HspR is a putative transcriptional regulator of a chaperone locus in actinomycetes. Here it was the target for a series of antibody Fv variants.

Target sequence: MSPSDVDPAQGVYGISVAADLVGMDPQSLRAYERRGLLDPARTGGGTRRYSSDDLARLQRIGHLLAAGLNLAGIARVLELETENARLRAALELTQAADVKPPPRPDRPRATD

Starting antibody: VH: QITLKESGPTLVKPTQTLTLTCTFSGFSLTPDNLIISWIRQPPGKALEWLASILGNDAELYNPSLKSRLTVTKDTSKNQVVLTMTNMDPVDTATYYCARSTTGPFDYWGQGTLVTVSS VL: DIQMTQSPSSLSTSVGDRVTITCRASQDIDKELAWYQQKPGKAPKLLIYDATSLQSGVASRFSGSGSGTDFTFTISSLQPEDVATYFCQQYDSDPWTFGQGTKLEIK

The predicted pose of the binder on its target:
Amino acid sequence: MSPSDVDPAQGVYGISVAADLVGMDPQSLRAYERRGLLDPARTGGGTRRYSSDDLARLQRIGHLLAAGLNLAGIARVLELETENARLRAALELTQAADVKPPPRPDRPRATD
Amino acid sequence: QITLKESGPTLVKPTQTLTLTCTFSGFSLTPDNLIISWIRQPPGKALEWLASILGNDAELYNPSLKSRLTVTKDTSKNQVVLTMTNMDPVDTATYYCARSTTGPFDYWGQGTLVTVSS
Amino acid sequence: DIQMTQSPSSLSTSVGDRVTITCRASQDIDKELAWYQQKPGKAPKLLIYDATSLQSGVASRFSGSGSGTDFTFTISSLQPEDVATYFCQQYDSDPWTFGQGTKLEIK
């Protein structure tokens, strides 16, 4: 059994390890959760488990804080980034599906 | 059956470097979140966490001791090695290796007493 | 560093009695707390994790409660084999820290 094959959305890390991996303190992680910036999974006992996706989101939060955004602005940026990714994926599927059928054969042309 | 066992010298002199090996079986240190940690207990005193190494190669150190500690792993041998430099009599303790995933240590080695004296 | 303060430091009581040990963290650790049993000359044994969850293979007379800064460990009916030192550990923040222990004896 290997968590290295784990779904990037699956919560596997405890708060102290997650905080260490992203260079933050655990109180900040809980504060960001209270502000709605991430939503880690919980065990049956109610403790938090952070996924690889959660770690990436925390790293992004840290970058946006360093760029001077407040937490409200960060929430909007993260939401817009998620929506942008969804729209780009949908656009690629639409463009791939928009392959026109070949035109029907025309009469041979003598021109040319 | 999951087991861990500490090995290394039981007597070191002040200023020497201590090298301890944790050999484990019944699992492999390949899951990204699996943790092997070193914890020590001076006689009659509280346990003190020293260092950890994860399956994803992350290394964590107690900040008060970080300059003296190195933790490494050899996944092919199921071993984790602790090196602690500049030993002092106050470092006399039983040294344990232990396993965890999120912080609580569910399996411990038997411990090895390391005495530091001239 | 988060300091873990246990109370009492020692306790002597009778077989069958209810035992209560407390652990106080110097800052909010949510539920990132474990309880261990350690007998002389032996490695610690995990009893309770995540403040309230019983470790597999551990007798149901052991329980834990609390969150935040104040935690309680309970033995509902003390047995002779429960003579040991009990201590808490937080795993909310590095460095992970341990309580100094409560030595439990039978009168």
């Amino acid at each position: 059994m290997s968590p290295s094959d784990v779904d990037p959305a699956q919560g596997v890390y405890g708060i102290s390890v997650a905080a260490d991996l992203v260079g933050m303190d655990p109180q900040s992680l809980r504060a960001y959760e209270r502000r709605g910036l991430l939503d880690p999974a919980r065990t049956g006992g109610g403790t938090r488990r952070y996924s690889s996706d959660d770690l990436a989101r925390l790293q992004r939060i840290g970058h946006l804080l360093a760029a001077g955004l407040n937490l409200a602005g960060i929430a909007r940026v993260l939401e817009l980034e998620t929506e942008n990714a969804r729209l780009r994926a949908a656009l690629e599927l639409t463009q791939a599906a928009d392959v026109k059928p070949p035109p029907r054969p025309d009469r041979p042309r003598a021109t040319d | 059956q999951i087991t861990l066992k500490e090995s290394g010298p039981t007597l070191v002199k002040p200023t020497q470097t201590l090298t301890l090996t944790c050999t484990f079986s019944g699992f492999s240190l390949t899951p990204d979140n699996l943790i092997i940690s070193w914890i020590r207990q001076p006689p009659g005193k509280a346990l003190e966490w020293l260092a950890s190494i994860l399956g994803n190669d992350a290394e964590l150190y107690n900040p008060s001791l970080k300059s003296r500690l190195t933790v490494t792993k050899d996944t092919s041998k199921n071993q984790v090695v602790l090196t602690m430099t500049n030993m002092d009599p106050v470092d006399t303790a039983t040294y344990y290796c232990a396993r965890s995933t999120t912080g609580p240590f569910d399996y411990w080695g038997q411990g090895t007493l390391v005495t530091v004296s001239s | 560093d988060i300091q873990m303060t246990q109370s009492p430091s020692s306790l002597s009581t009778s077989v069958g009695d209810r035992v209560t040990i407390t652990c106080r963290a110097s800052q909010d650790i949510d539920k990132e707390l474990a309880w261990y049993q350690q007998k002389p000359g032996k490695a610690p044994k995990l009893l309770i994790y995540d403040a309230t969850s019983l470790q597999s293979g551990v007798a149901s007379r052991f329980s834990g409660s609390g969150s935040g800064t104040d935690f309680t460990f309970t033995i509902s009916s003390l047995q002779p084999e429960d003579v040991a030192t009990y201590f808490c550990q937080q795993y909310d923040s590095d460095p992970w820290t341990f309580g100094q222990g409560t030595k439990l004896e039978i009168k």

The site included helical residues I15, S16, V17, D20 and R30, a loop carrying V12 and Y13, and a stretch from T43 to R49 ending in two arginines. Target residues have no prefix, while antibody residues carry H: or L: for the heavy or light chain, each numbered sequentially.

All structures and binding outcomes were computed from models, and none was measured. Each design made one or more swaps in the reference, meaning the best design so far, initially the starting antibody.

## Design 1: L:W96Q

L:W96Q, in CDR-L3, was a predicted loss for binding. The tryptophan had rested against S16 and hydrogen-bonded to it. Glutamine could not be placed reliably, so the loss of the ring's broad surface is only a plausible explanation.

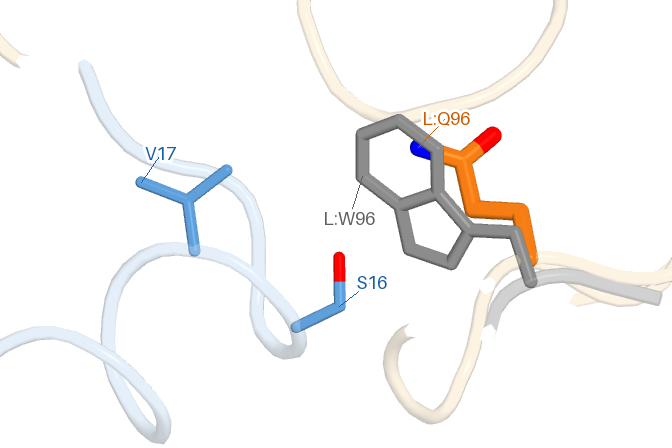
L:W96Q beside S16 and V17, with the old side chain gray, the new one orange and target residues blue. Each close-up shows one of several predicted models, with close polar atoms joined by dashes; some don't hold up in repeat predictions, and the text doesn't count them.

## Design 2: H:D32P

The thing to know about H:D32P, in CDR-H1, is that it strengthened the modelled interaction. Aspartate had leaned on S4, whereas proline only grazed Y13. Those contacts don't explain the gain, though proline may have steadied the loop by restricting its backbone. This became the reference.

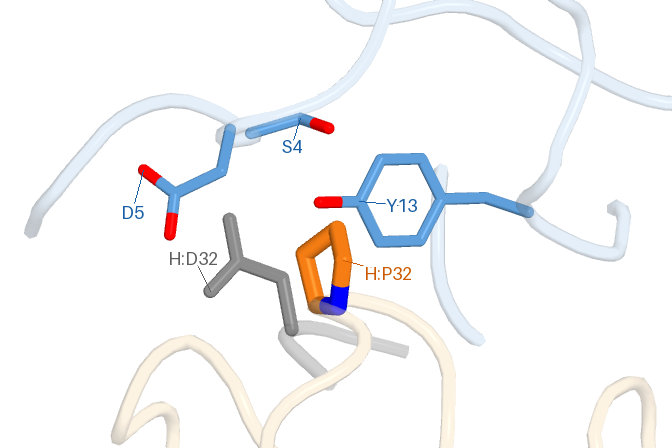
H:D32P with target residues S4, D5 and Y13.

## Design 3: L:K31S

For L:K31S, in CDR-L1, the prediction was no real difference. Lysine's hydrogen bond to the G45 backbone gave way to a faint serine contact with T47, suggesting that the bond was worth little. The reference kept lysine.

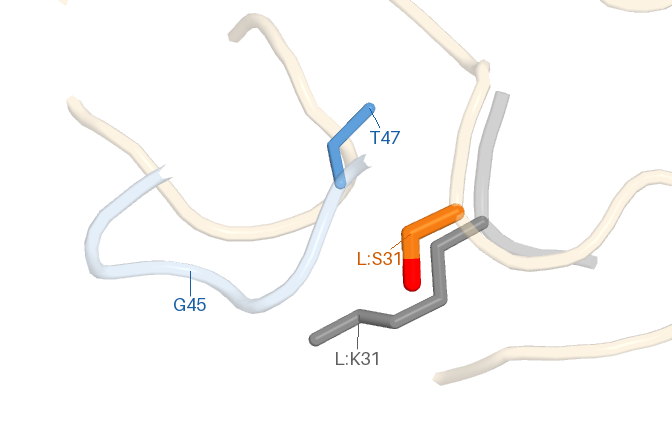
L:K31S with target residues G45 and T47.

## Design 4: L:W96Y

The L:W96Y mutant was predicted to be affinity-reducing. In the reference, tryptophan lay against both S16 and V17. Tyrosine preserved the packing and hydrogen bond at S16 but lost V17, so the larger double ring probably covered this helix better.

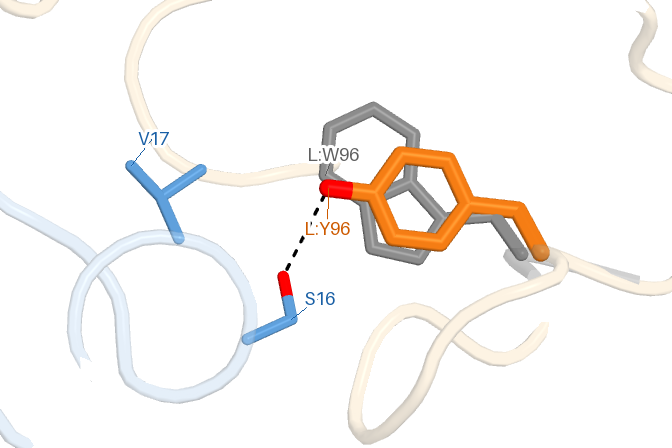
L:W96Y with target residues S16 and V17.

## Design 5: H:N56E

H:N56E, in CDR-H2, was a setback for computed binding. Both side chains hydrogen-bonded to Y13. Nearby, H:L54 gained contact with L21, but H:N33 lost its hydrogen bond to the V12 backbone. Fitting in a longer, charged residue may have disturbed the neighbouring loop.

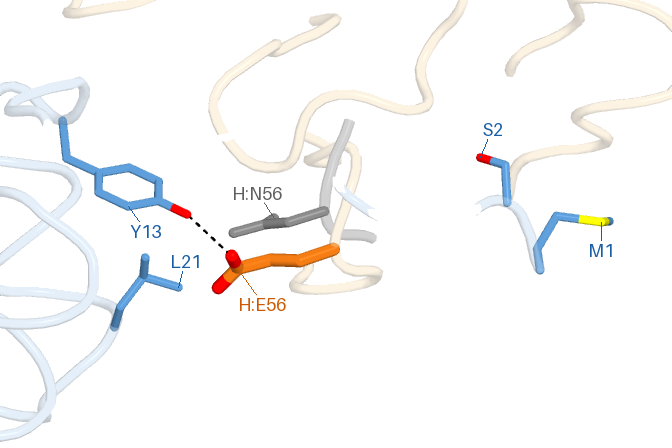
H:N56E with target residues M1, S2, Y13 and L21.

## Design 6: H:P32W

The H:P32W swap greatly weakened the predicted interaction. Where proline had brushed Y13, tryptophan made only glancing contacts with V6 and V12, and H:N33 stopped packing against Y13. The bulky ring seemed to unsettle its neighbour while offering little in return.

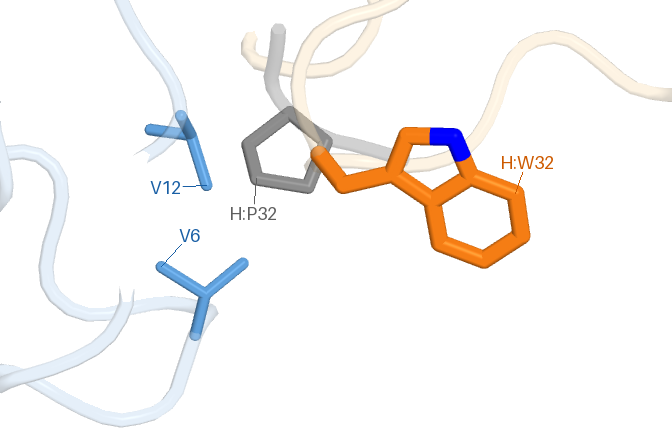
H:P32W with target residues V6 and V12, the old binder laid onto the new pose.

## Design 7: H:T102D

For H:T102D, in CDR-H3, the computed call was about even. Threonine had sat against G14 and R49. Aspartate stayed against R49 and added a salt bridge to it, but gave up G14, so the changes may have cancelled. Threonine stayed.

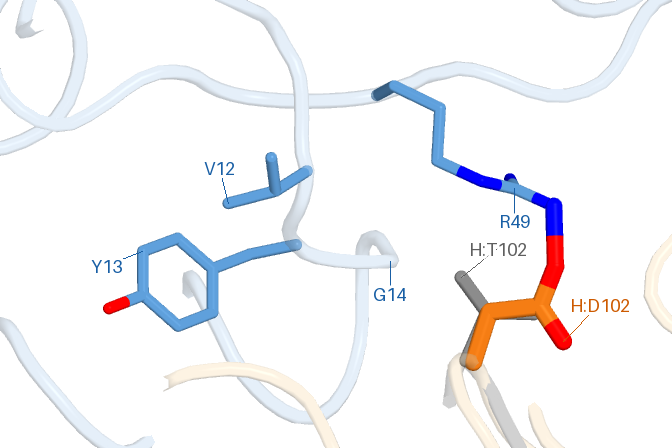
H:T102D with target residues V12, Y13, G14 and R49.

## Design 8: L:E32V

The CDR-L1 mutant L:E32V was modelled as affinity-neutral. Glutamate had packed against I15 and T47, while valine scarcely reached I15. The contacts don't explain why this was tolerated, and the swap was not kept.

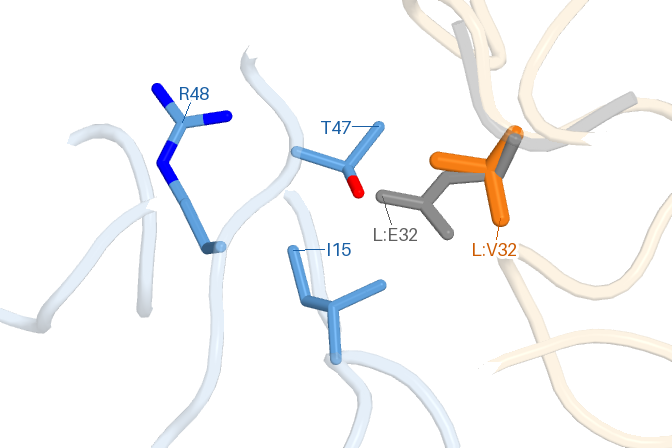
L:E32V with target residues I15, T47 and R48.

## Design 9: H:P32L

H:P32L was a loss for predicted binding. Leucine traded proline's light touch on Y13 for one on V12. H:L54 gained packing against Y13 and H:L60 against V17, but H:N33 lost both its V12 backbone bond and its Y13 packing. As with tryptophan, replacing proline appeared to leave H:N33 less well placed.

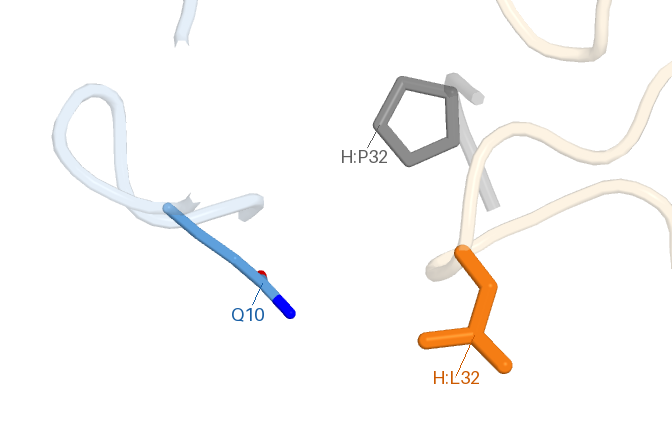
H:P32L with target residue Q10, the old binder laid onto the new pose.

## Design 10: H:I35M and H:N56Y

Together, H:I35M in CDR-H1 and H:N56Y weakened the modelled interaction. Methionine, like isoleucine, only skimmed V17. Tyrosine spread across M1, S2, Y13 and L21 but lacked asparagine's hydrogen bond to Y13. Broader contact may not have made up for that bond, though neither swap was tested alone.

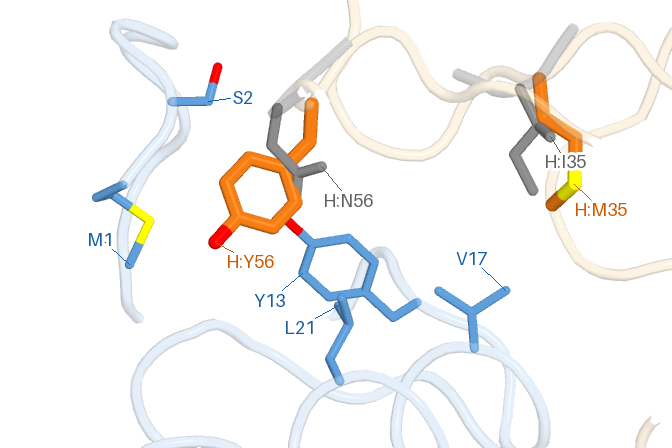
H:N56Y and H:I35M with target residues M1, S2, Y13, V17 and L21.

## Design 11: L:D30Q and L:Y91Q

For L:D30Q in CDR-L1 with L:Y91Q in CDR-L3, the prediction was better binding. L:Q30 lay against R30, replacing aspartate's salt bridge to R48, while L:Q91 kept the backbone hydrogen bond to S16.

Elsewhere, R49 gained a backbone hydrogen bond from H:T102 and a salt bridge with L:D50. These may have outweighed the loss of H:N33's bond to V12 and H:T102's contact with G14. The pair entered the reference, although this comparison could not separate their effects.

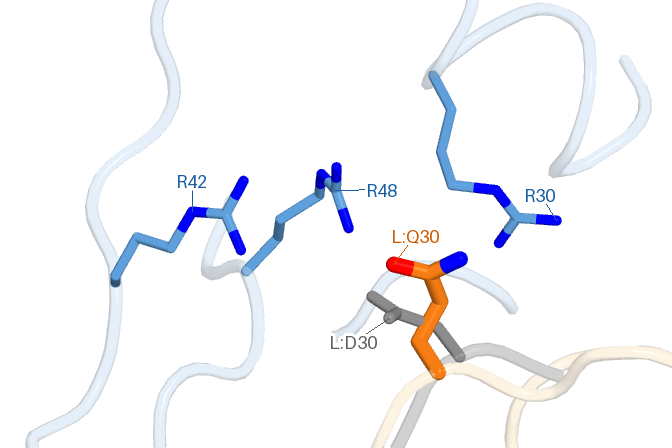
L:D30Q with target residues R30, R42 and R48.

## Design 12: L:Q30D

The reversal L:Q30D was classed as neutral for predicted affinity. It restored the R48 salt bridge and gave up packing against R30. With either residue serving about equally, L:Y91Q probably supplied the previous gain, perhaps because removing the ring let the surrounding loops settle around R49. The reference retained L:Q30.

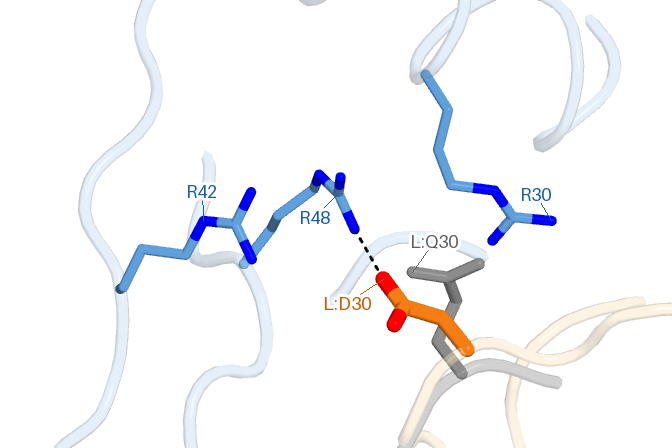
L:Q30D with target residues R30, R42 and R48.

## Design 13: H:P31T and L:D92S

H:P31T in CDR-H1 with L:D92S in CDR-L3 was a large predicted loss for binding. Proline had made no lasting target contact, and threonine merely brushed P3 and V6. Serine reduced aspartate's salt bridge with R30 to a hydrogen bond, while L:Q30 gained a hydrogen bond to R48. Losing the charge pair, loosening the heavy-chain loop, or both could have been responsible.

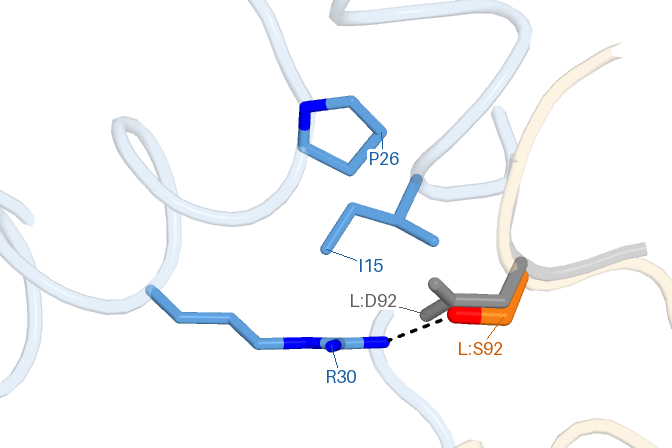
L:D92S with target residues I15, P26 and R30.

## Design 14: L:D94L

The thing to know about L:D94L, in CDR-L3, is that it strengthened the computed interaction. Aspartate had held a negative charge close to the equally negative D20. Leucine packed against D20 instead, which probably relieved repulsion while adding contact. This became the reference.

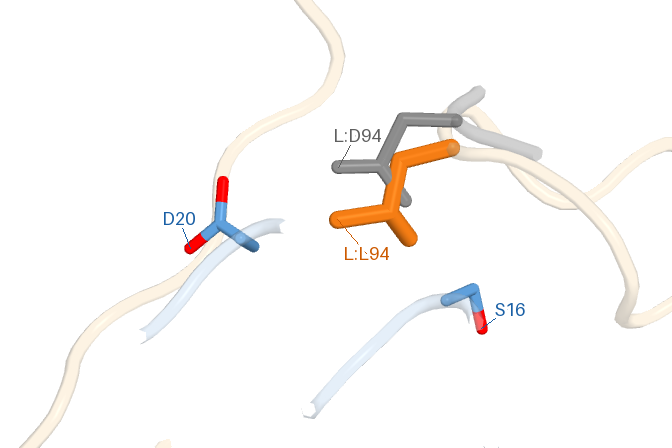
L:D94L with target residues S16 and D20.

## Design 15: L:S53E

For L:S53E, in CDR-L2, the predicted call was essentially no change. Serine had hardly met G45, while the longer glutamate rested against it. That extra contact apparently added little, and serine stayed.

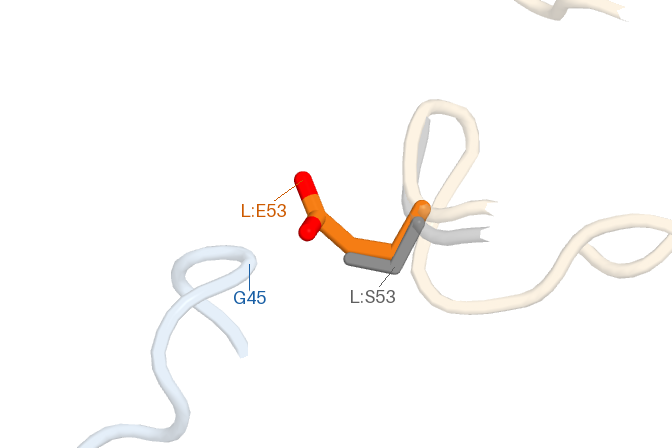
L:S53E with target residue G45.

## Design 16: L:D50N

The CDR-L2 mutant L:D50N was modelled as affinity-reducing. Aspartate had hydrogen-bonded to T43 and T47, packed against G45 and T47, and formed a salt bridge with R49. Asparagine only grazed T43, T47 and R49. L:K31 also lost its G45 bond, and L:E32 its T47 packing. Since the two side chains are similar in size, the charged carboxylate likely held this network together.

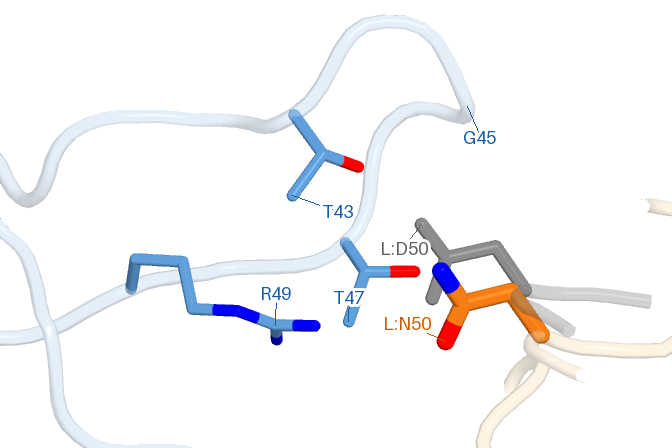
L:D50N with target residues T43, G45, T47 and R49.

## Design 17: L:E32D

L:E32D was a loss for expected binding. The shorter acid barely reached I15 and T47, where glutamate had packed, and L:D50 lost its packing against G45. Valine had been tolerated, so reach alone seems an unlikely cause. A charge held closer to the backbone may have disturbed the acidic L:D50.

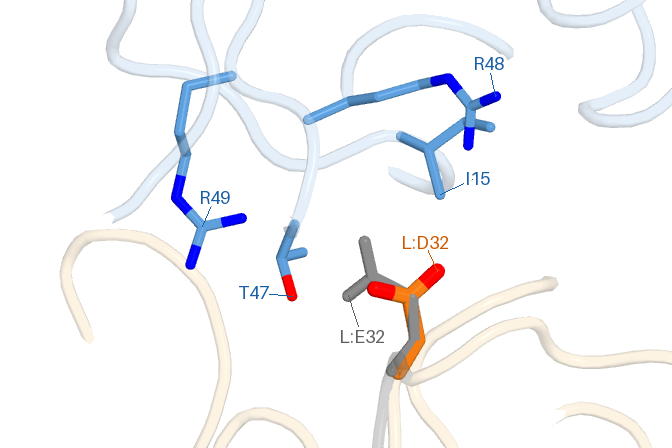
L:E32D with target residues I15, T47, R48 and R49.

## Design 18: H:L60Y and L:Q30D

Combining H:L60Y in CDR-H2 with L:Q30D weakened the predicted interaction. Tyrosine added V17 to leucine's contact with D20, and L:D30 stayed against R30 while forming a salt bridge with R48. Hydrogen bonds appeared between H:N33 and V12, H:T102 and R49, and L:D28 and R30, but H:N56 lost its bond to Y13. L:Q30D had been neutral in an earlier reference, which makes the bulky tyrosine the likelier cause.

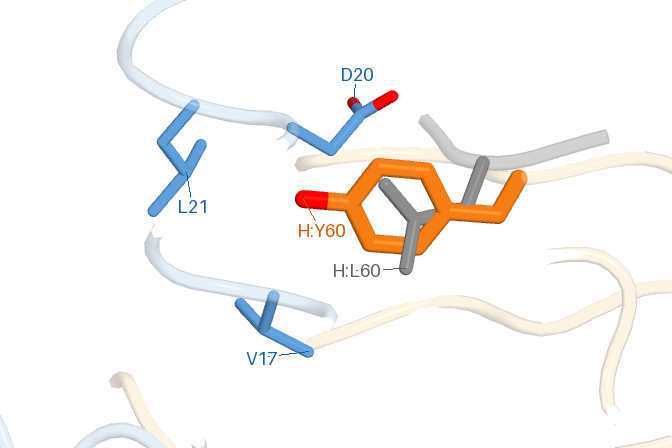
H:L60Y with target residues V17, D20 and L21.

## The overall best

Design 14 ranked highest, with far better predicted binding than the start and a confidently modelled interface. It carried H:D32P, L:D30Q, L:Y91Q and L:D94L.

Final antibody: VH: QITLKESGPTLVKPTQTLTLTCTFSGFSLTPPNLIISWIRQPPGKALEWLASILGNDAELYNPSLKSRLTVTKDTSKNQVVLTMTNMDPVDTATYYCARSTTGPFDYWGQGTLVTVSS VL: DIQMTQSPSSLSTSVGDRVTITCRASQDIQKELAWYQQKPGKAPKLLIYDATSLQSGVASRFSGSGSGTDFTFTISSLQPEDVATYFCQQQDSLPWTFGQGTKLEIK

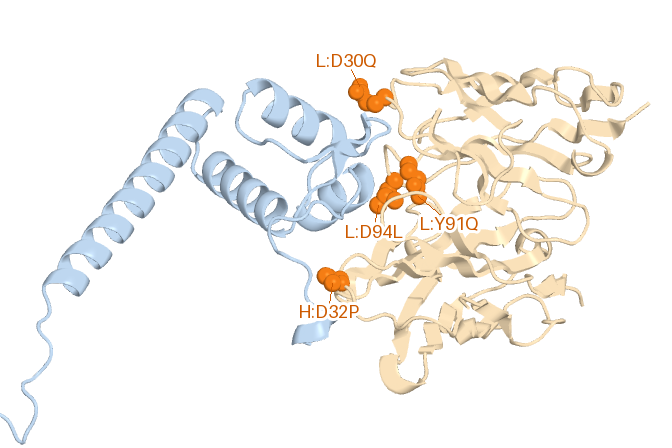
The final complex, with the target pale blue, the binder pale orange and side chains that differ from the start as orange spheres.

## What HspR wants from a binder

The predictions favored charge matched to each part of the site. That meant an acid at L:D50 facing T43, T47 and R49, and an uncharged, hydrophobic residue at L:L94 beside D20. The acid at L:D92 facing R30 may also matter, though it was only changed in a pair. Salt bridges from L:D30 or H:D102 brought no clear benefit.

For shape, the models preferred the broad ring of L:W96 over S16 and V17, and probably glutamine over tyrosine at L:Q91. Near V12 and Y13 they favored a compact, rigid H:P32 beside H:N33, and a small, neutral hydrogen-bonding partner at H:N56.

They argued against an acid near D20, neutralizing L:D50, shrinking L:W96 or shortening L:E32 to aspartate. Larger replacements for H:P32, H:N56 and probably H:L60 also lowered predicted binding, even when they brought new contacts.